# Fitting a nanobody to the helical face of TFB5

A protein surface that mixes oily side chains with charged ones poses a double problem. A binder must cover the nonpolar parts closely enough to displace water, while offering partners to the polar groups it buries. The site studied here is such a surface, formed by helices and a neighbouring loop of general transcription and DNA repair factor IIH subunit TFB5 from Chlorella. All structures and binding effects described here are computed predictions, not measurements.

Target sequence: MVQATHGVLITGDVVLIEFIRSLNEEQPPKERFIIKDLGEKNLFIKDKKVEFVQKKVAEWQQSLRFEPKKDQQQQQQQ

Starting nanobody (VHH): QVQLVESGGGLVQAGGSLRLSCAASGRTFFLRAVGWFRQAPGKEREFVAAISALGDSTYYADSVKGRFTISRDNAKNTVYLQMNSLKPEDTAVYYCAAILIPKDPSSPEDYDYWGQGTQVTVSS

Modelled complex:
């Protein structure tokens, strides 16, 4: 009997791949999603986790720039 | 998986300066936002300053803006807080904290990892 492993290759720059590795390490062991680490720019991950990873990457990228608080932004705009 | 150790605290006269360091273990510290917080006896922990992952963005409490500067040296796994023009009301234990994906960098409840603190005492 042959079993295939379903996964997706993620390719990105070194910083992005290091973020995804850190995200994986913070998951409980049974929720970890890296099937195979393919070097500094490539990861093979579980296909059912692709949307989760994409969402977390977007959240992390947004957090790289701090926004003023809403009340501070409203005061400045007046 | 991240350990933080603050240093650089001490006793200083009003108007003086100190530089605090937050040294981190872990090769992926540069991916985390870092905040400095302080707590005086009998008071709640108060936000001081934050720096984004990679160091592209900073944010300061109004009470320290223009006097304190947060910076990071990711090659050394260290975040700094340069404190100038110190006042007696700056007296507190100062803590550094880290989080991978901050939602509100000024909220202490968003941070996952905390140092043990370093005492800063500003005499009049």
């Amino acid at each position: 009997m042959v079993q295939a492993t379903h996964g997706v290759l993620i390719t990105g720059d070194v910083v992005l791949i290091e973020f995804i590795r850190s995200l994986n390490e913070e998951q409980p062991p049974k929720e970890r999603f890296i099937i195979k680490d393919l070097g500094e720019k490539n990861l093979f991950i579980k296909d059912k986790k692709v949307e989760f990873v994409q969402k977390k990457v977007a959240e992390w990228q947004q957090s790289l720039r701090f926004e003023p608080k809403k009340d501070q932004q409203q005061q400045q705009q007046q | 998986q991240v350990q933080l150790v603050e240093s650089g605290g001490g006793l200083v006269q009003a108007g003086g300066s100190l530089r605090l360091s937050c040294a981190a273990s872990g090769r992926t510290f540069f991916l985390r936002a870092v905040g400095w917080f302080r707590q005086a006896p009998g008071k709640e922990r108060e936000f001081v300053a934050a720096i984004s992952a990679l160091g592209d963005s900073t944010y300061y409490a109004d009470s320290v803006k223009g006097r304190f500067t947060i910076s990071r040296d990711n090659a050394k796994n260290t975040v700094y807080l340069q404190m100038n023009s110190l006042k007696p009301e700056d007296t507190a234990v100062y803590y550094c904290a880290a989080i991978l994906i901050p939602k509100d960098p000024s909220s202490p409840e968003d941070y996952d990892y905390w140092g043990q603190g370093t005492q800063v005492t500003v005499s009049s």

Residues are numbered sequentially along each chain, not by an antibody scheme. At the start, the binder's CDR1 lies against target V15, E18, F19, S22, E26 and W60. CDR2 meets the stretch from target L64 to F66, and CDR3 reaches across both helices to F66. Each trial mutates the incumbent, the best design so far, and is compared with it.

## Trial 1: S57->I + L100->G + I101->P

Binder S57, in CDR2, rests on target R65 and F66 and hydrogen bonds to the F66 backbone. In CDR3, L100 touches target F19, L23 and E26, while I101 touches F19, K56, E59 and W60.

Predicted binding is greatly reduced, and no reliable pose emerges. Glycine removes a side chain and proline constrains the backbone, but the three mutations cannot be judged separately.

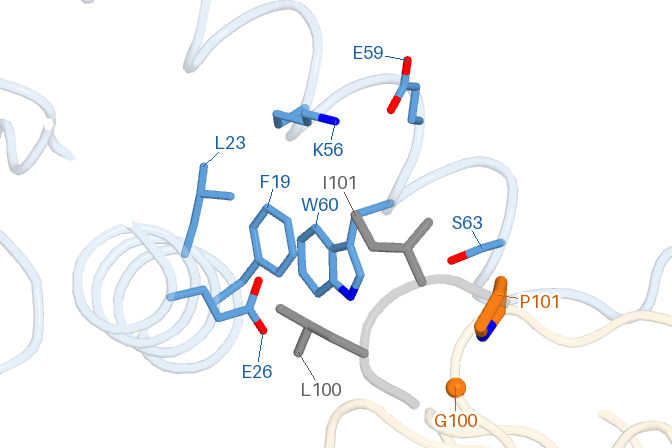
I101->P and L100->G near target F19, L23 and W60, with old side chains gray, new ones orange and target residues blue. Only one of the repeated predictions is pictured each time, with dashes for its possible hydrogen bonds; the text follows the consensus of the predictions, so the two can differ.

## Trial 2: L100->I

Binder L100, which covers target F19, L23 and E26, now changes alone. The variant is predicted to bind far more weakly and has no dependable placement. Isoleucine is leucine's isomer but branches closer to the backbone, so shape probably matters here as well as hydrophobicity.

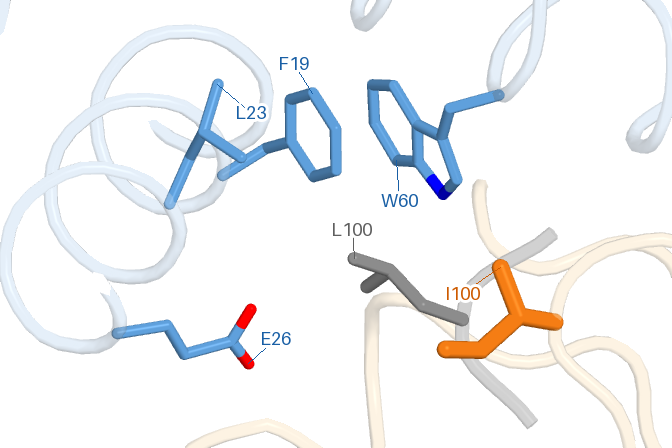
L100->I beside target F19, L23, E26 and W60.

## Trial 3: S52->W

In CDR2, S52 sits against target L64 and F66 and hydrogen bonds to the L64 backbone. Tryptophan is predicted to impair binding severely, leaving the pose uncertain. A large ring may not fit where a small hydroxyl approaches the target's main chain.

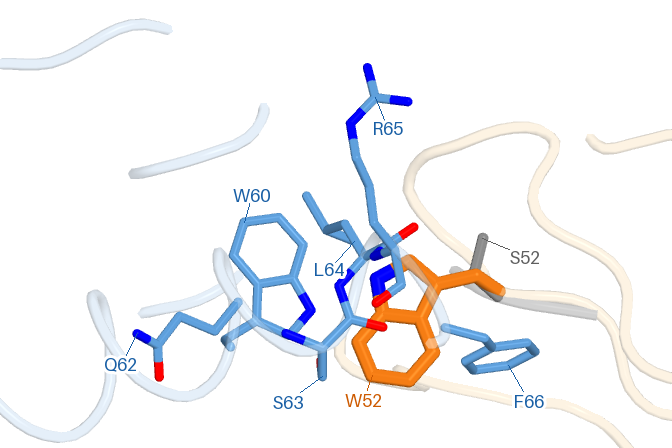
S52->W near target L64, R65 and F66, with the variant overlaid on the earlier pose.

## Trial 4: I101->V

Binder I101 lies among target F19, K56, E59 and W60. With valine, predicted binding drops sharply and the complex cannot be modelled with confidence. Valine is just one carbon smaller, which suggests that isoleucine's full reach is needed.

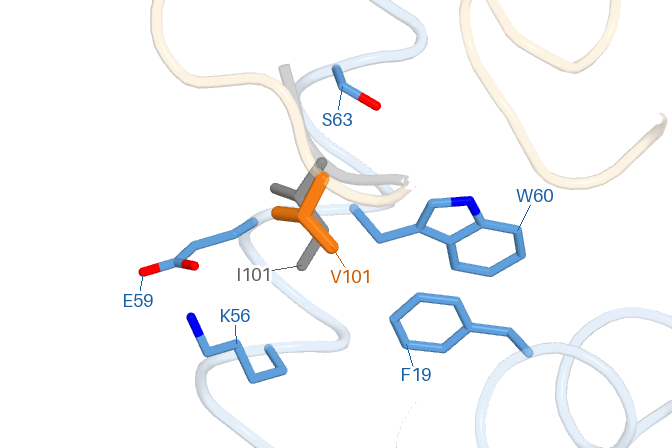
I101->V among target F19, K56, E59 and W60.

## Trial 5: L54->I

CDR2 residue L54 touches target L64. The mutation is predicted to improve binding. I54 keeps that contact and adds target W60, which binder A53 now also meets. The different branching seems to seat the loop more snugly on this nonpolar patch, and the variant becomes the incumbent.

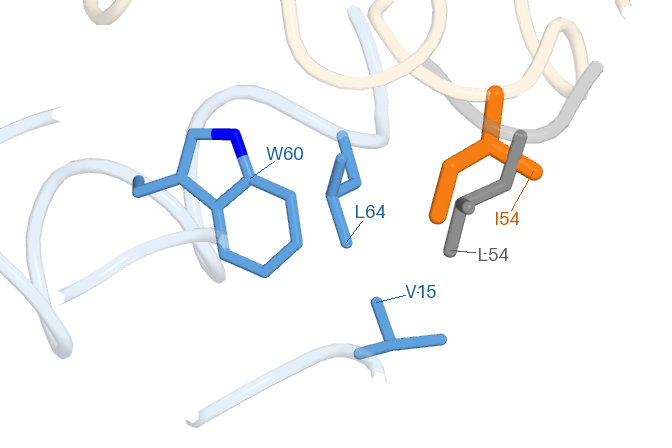
L54->I near target V15, W60 and L64.

## Trial 6: I101->R

Arginine replaces the binder isoleucine that contacts target F19, K56, E59 and W60. Predicted binding is much weaker, with no trustworthy pose. Although target E59 could offer an opposite charge, a long, charged side chain probably fits poorly beside the aromatic rings.

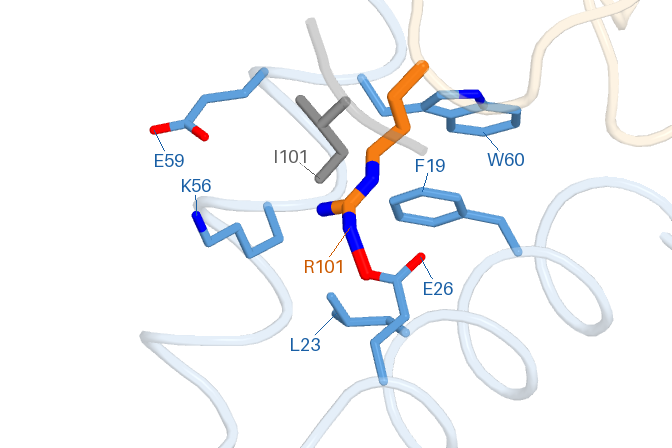
I101->R near target F19, K56, E59 and W60.

## Trial 7: I101->V + P105->V + S106->T

These mutations all fall in CDR3. I101 holds its place by target F19 and W60, P105 rests on target F66, and S106 only grazes target K69.

The combination is predicted to bind far more weakly and finds no convincing pose. I101->V had a similar effect alone in trial 4, so little can be learned about the other two.

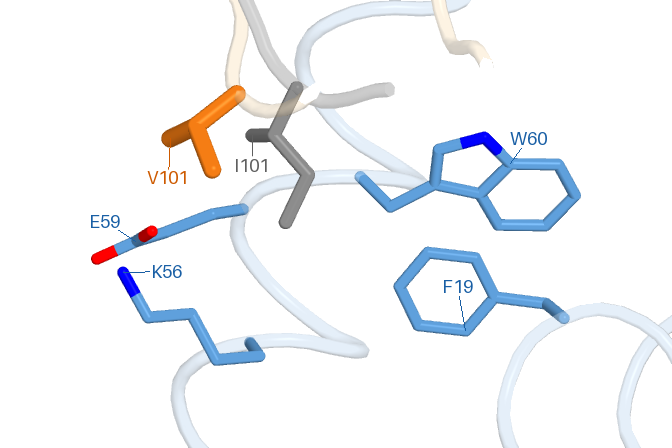
I101->V near target F19, K56, E59 and W60, with the variant superimposed on the earlier pose.

## Trial 8: L31->V

In CDR1, L31 contacts target E18, F19 and W60, and its backbone hydrogen bonds to W60. Valine is predicted to impair binding heavily, and the binder's position becomes unclear. The shorter side chain may be unable to span these target residues.

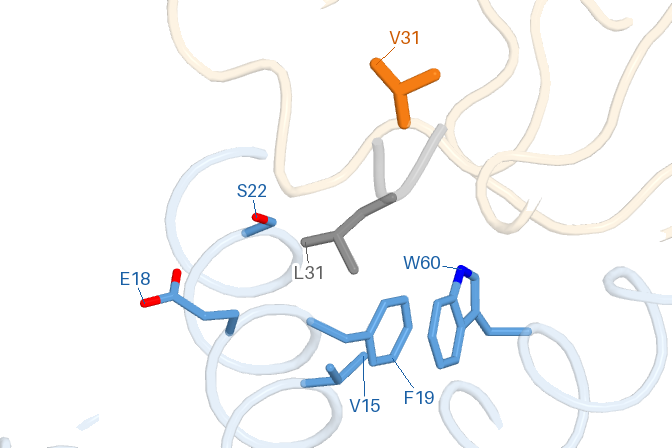
L31->V near target E18, F19 and W60, with the variant laid over the earlier pose.

## Trial 9: Y59->L

Binder Y59, in CDR2, leans on target F66. The leucine variant is predicted to bind more tightly. L59 touches the same ring, so the contacts do not explain the gain. The mutation joins L54->I in the incumbent.

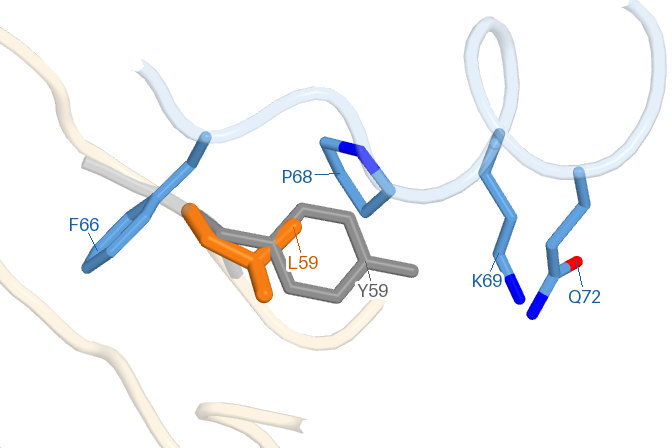
Y59->L near target F66, P68 and K69.

## Trial 10: P105->V

Binder P105, another neighbour of target F66, is mutated on its own. Predicted binding falls steeply. V105 still reaches F66, but the pose shifts: binder A53 loses target W60, and binder L100 loses target L23. Proline's rigid ring probably helps hold CDR3 in shape.

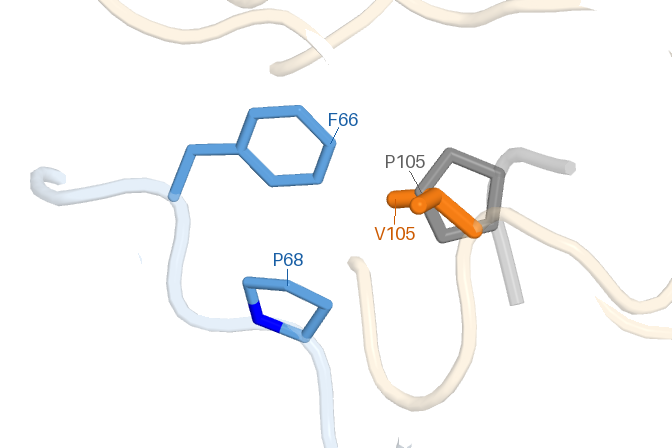
P105->V beside target F66 and P68.

## Trial 11: I101->R

This mutation returns, now with L59 present, at the position facing target F19, K56, E59 and W60. Binding is again predicted to be greatly reduced, without a reliable pose. The change in CDR2 evidently does not make this site suit arginine.

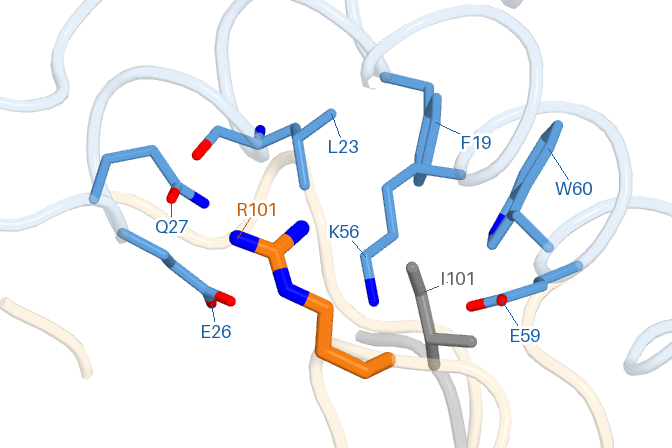
I101->R near target F19, E59 and W60, with the variant placed on the earlier pose.

## Trial 12: S57->P

Binder S57 lies along target R65 and F66, hydrogen bonding to the F66 backbone. Proline is predicted to weaken binding drastically, and no well-defined complex results. It has neither a hydroxyl nor a backbone NH, so it probably forfeits that bond and may also distort CDR2.

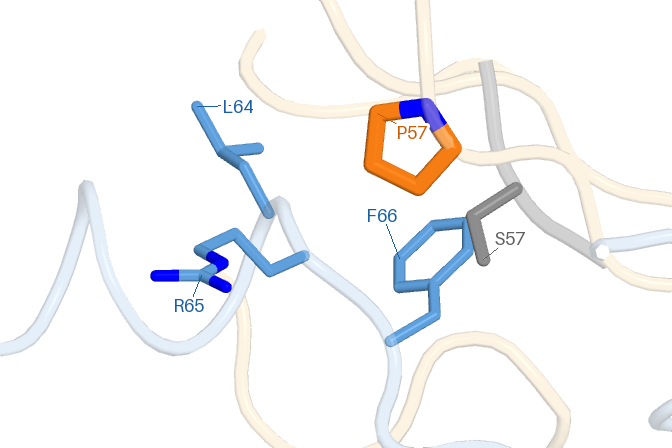
S57->P beside target L64, R65 and F66.

## Trial 13: R32->Y + G55->L + D112->R

Binder R32, in CDR1, forms a salt bridge with target E26, while D112 in CDR3 puts a like charge near that same glutamate. G55, in CDR2, makes no steady target contact.

Predicted binding is improved. Y32 lies against target E26 and hydrogen bonds to it. R112 takes over the salt bridge, rests against E26 and hydrogen bonds to its backbone, and binder Y113 also gains contact with E26. L55 reaches target L64, although binder A53 loses target W60.

Turning repulsion into attraction and adding nonpolar contact are both plausible causes, but neither is isolated. All three mutations pass into the incumbent.

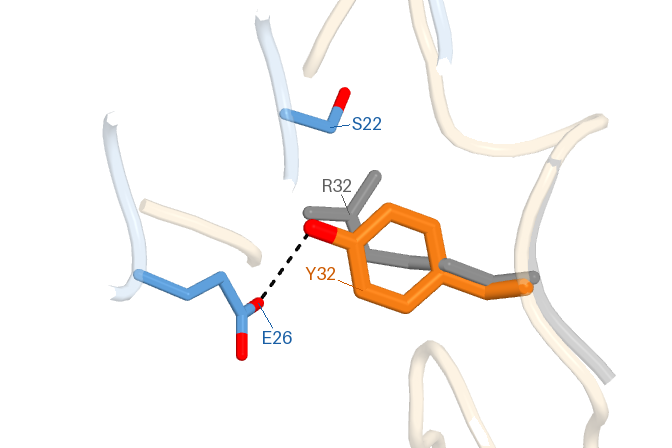
R32->Y beside target S22 and E26.

## Trial 14: S52->K

Binder S52 still nestles against target L64 and F66, bonded to the L64 backbone. With lysine, the design is predicted to bind more weakly.

K52 hydrogen bonds to the backbones of target S63 and R65 instead. Binder L31 loses its backbone bond to target W60, I54 loses W60 as well, and A50 loses target F66. The longer side chain appears to push the neighbouring contacts apart.

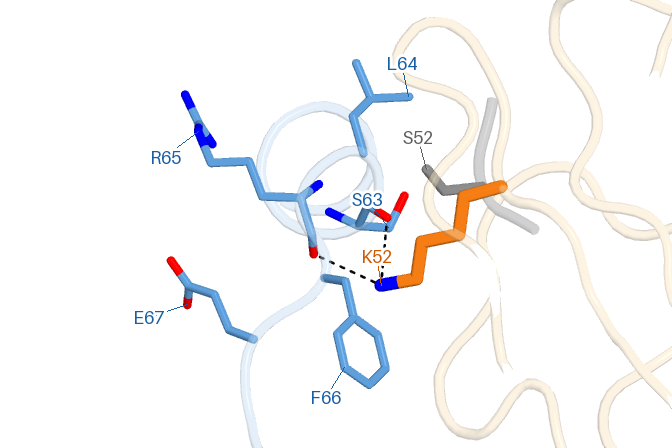
S52->K near target S63, L64, R65 and F66.

## Trial 15: S52->Y

Tyrosine is next at this serine beside target L64 and F66. Predicted binding is reduced. Y52 touches F66 but lacks the bond to L64, and binder L31, A50 and I54 suffer the same losses as with lysine. Three chemically different, larger replacements point to limited room at position 52.

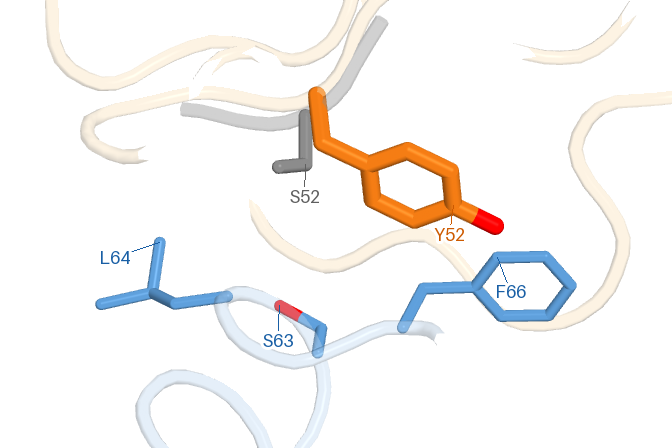
S52->Y near target S63, L64 and F66.

## Trial 16: L55->G + L59->Y + R112->H

Binder L55 covers target L64, L59 by now only brushes target F66, and R112 makes its salt bridge and backbone bond with target E26. The first two mutations restore starting residues.

The variant is predicted to bind much more weakly. G55 makes no steady contact, Y59 skims F66, and H112 touches E26 without either polar interaction. Binder P102 gains target F66, but binder T28 loses its hydrogen bond to target S22, and binder S52 and I54 slip from target L64 and W60, respectively. Losing both the charge pair and the nonpolar contact could account for this, though their shares are unknown.

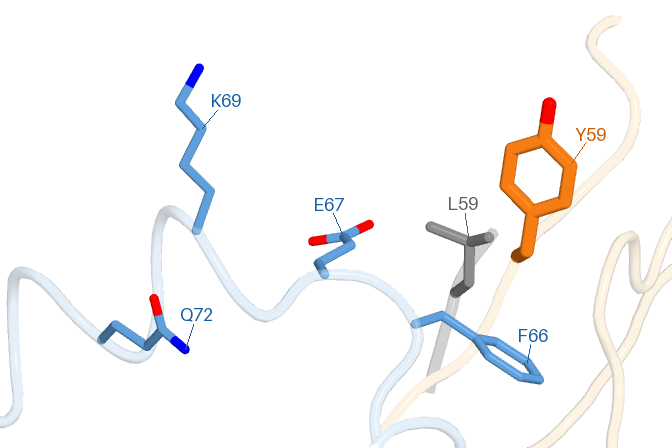
L59->Y near target F66, E67 and K69.

## Trial 17: L100->I

In the incumbent, L100 spans target F19, S22, L23 and E26. Isoleucine is predicted to impair binding, though less severely than in trial 2. This time the contacts can be read: I100 keeps only F19, and binder Y113 loses E26. Leucine's more distant branch seems better placed to reach along the helix.

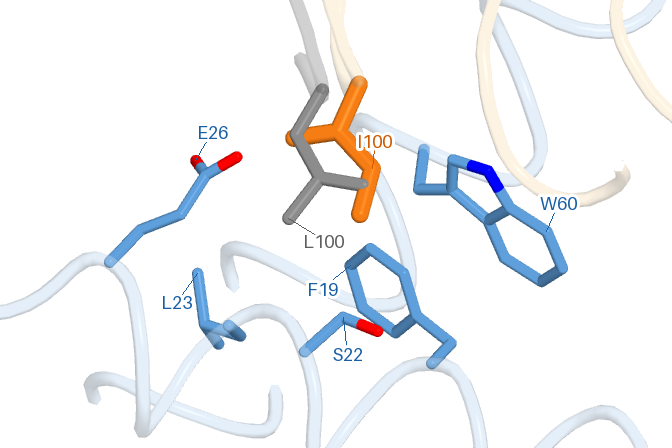
L100->I near target F19, S22, L23 and E26.

## Trial 18: L100->F

Phenylalanine replaces the same leucine against target F19, S22, L23 and E26. Predicted binding is strongly reduced.

F100 retains only F19 and E26. Binder L55 gains target R65, but binder I101 loses F19, and R112 loses its close packing and backbone bond with E26. The ring probably crowds its neighbours, reinforcing the impression that this site selects for shape.

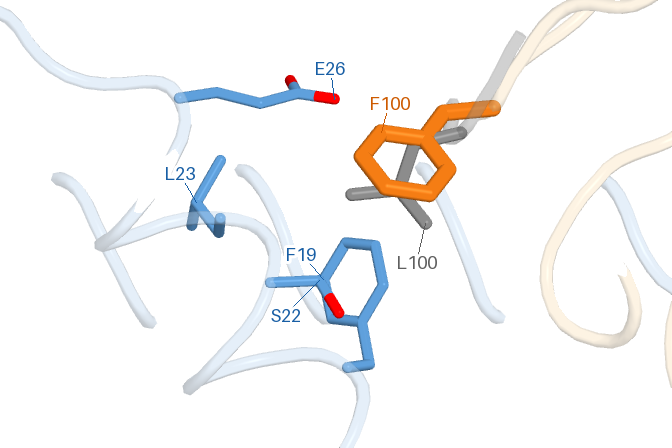
L100->F near target F19, S22, L23 and E26.

## The final design

The best design is the one from trial 13, carrying R32->Y + L54->I + G55->L + Y59->L + D112->R. It is predicted to bind far more tightly than the starting nanobody, and its interface is modelled with confidence.

Final sequence: QVQLVESGGGLVQAGGSLRLSCAASGRTFFLYAVGWFRQAPGKEREFVAAISAILDSTLYADSVKGRFTISRDNAKNTVYLQMNSLKPEDTAVYYCAAILIPKDPSSPEDYRYWGQGTQVTVSS

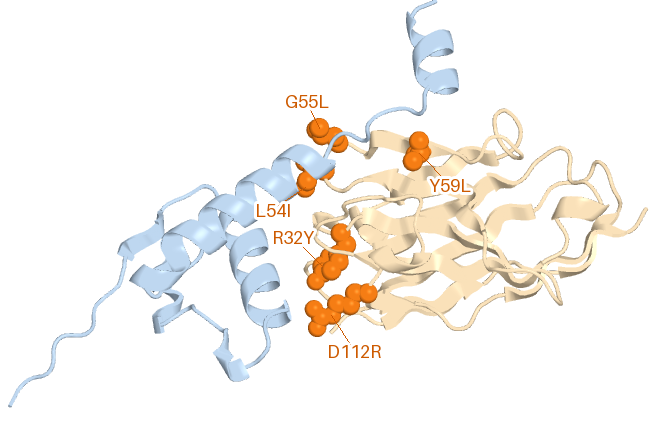
The whole final complex, with the target pale blue, the binder pale orange and the side chains that differ from the start as orange spheres.

## What this target wants from a binder

The predictions favor closely fitted aliphatic side chains around target F19 and W60: leucine at binder positions 31 and 100, and isoleucine at 101. Even conservative replacements at these positions reduce predicted binding, as do an aromatic ring at 100 and arginine at 101.

Along target L64 to F66, they favor serines at binder 52 and 57, which hydrogen bond to the backbone, and proline at 105. Avoid bulk at 52 and proline at 57. The nearby positions have more room for change: isoleucine at 54 and leucine at 59 each improve predicted binding.

Around target E26, the predictions favor hydrogen bond donors and positive charge over a neighbouring acid. Binder Y32 and R112 supply these, supported by Y113, although their benefit is established only as a set with L55, which covers target L64. Binder R27, T28 and F30, never mutated here, complete the CDR1 edge against target E18, S22 and V15.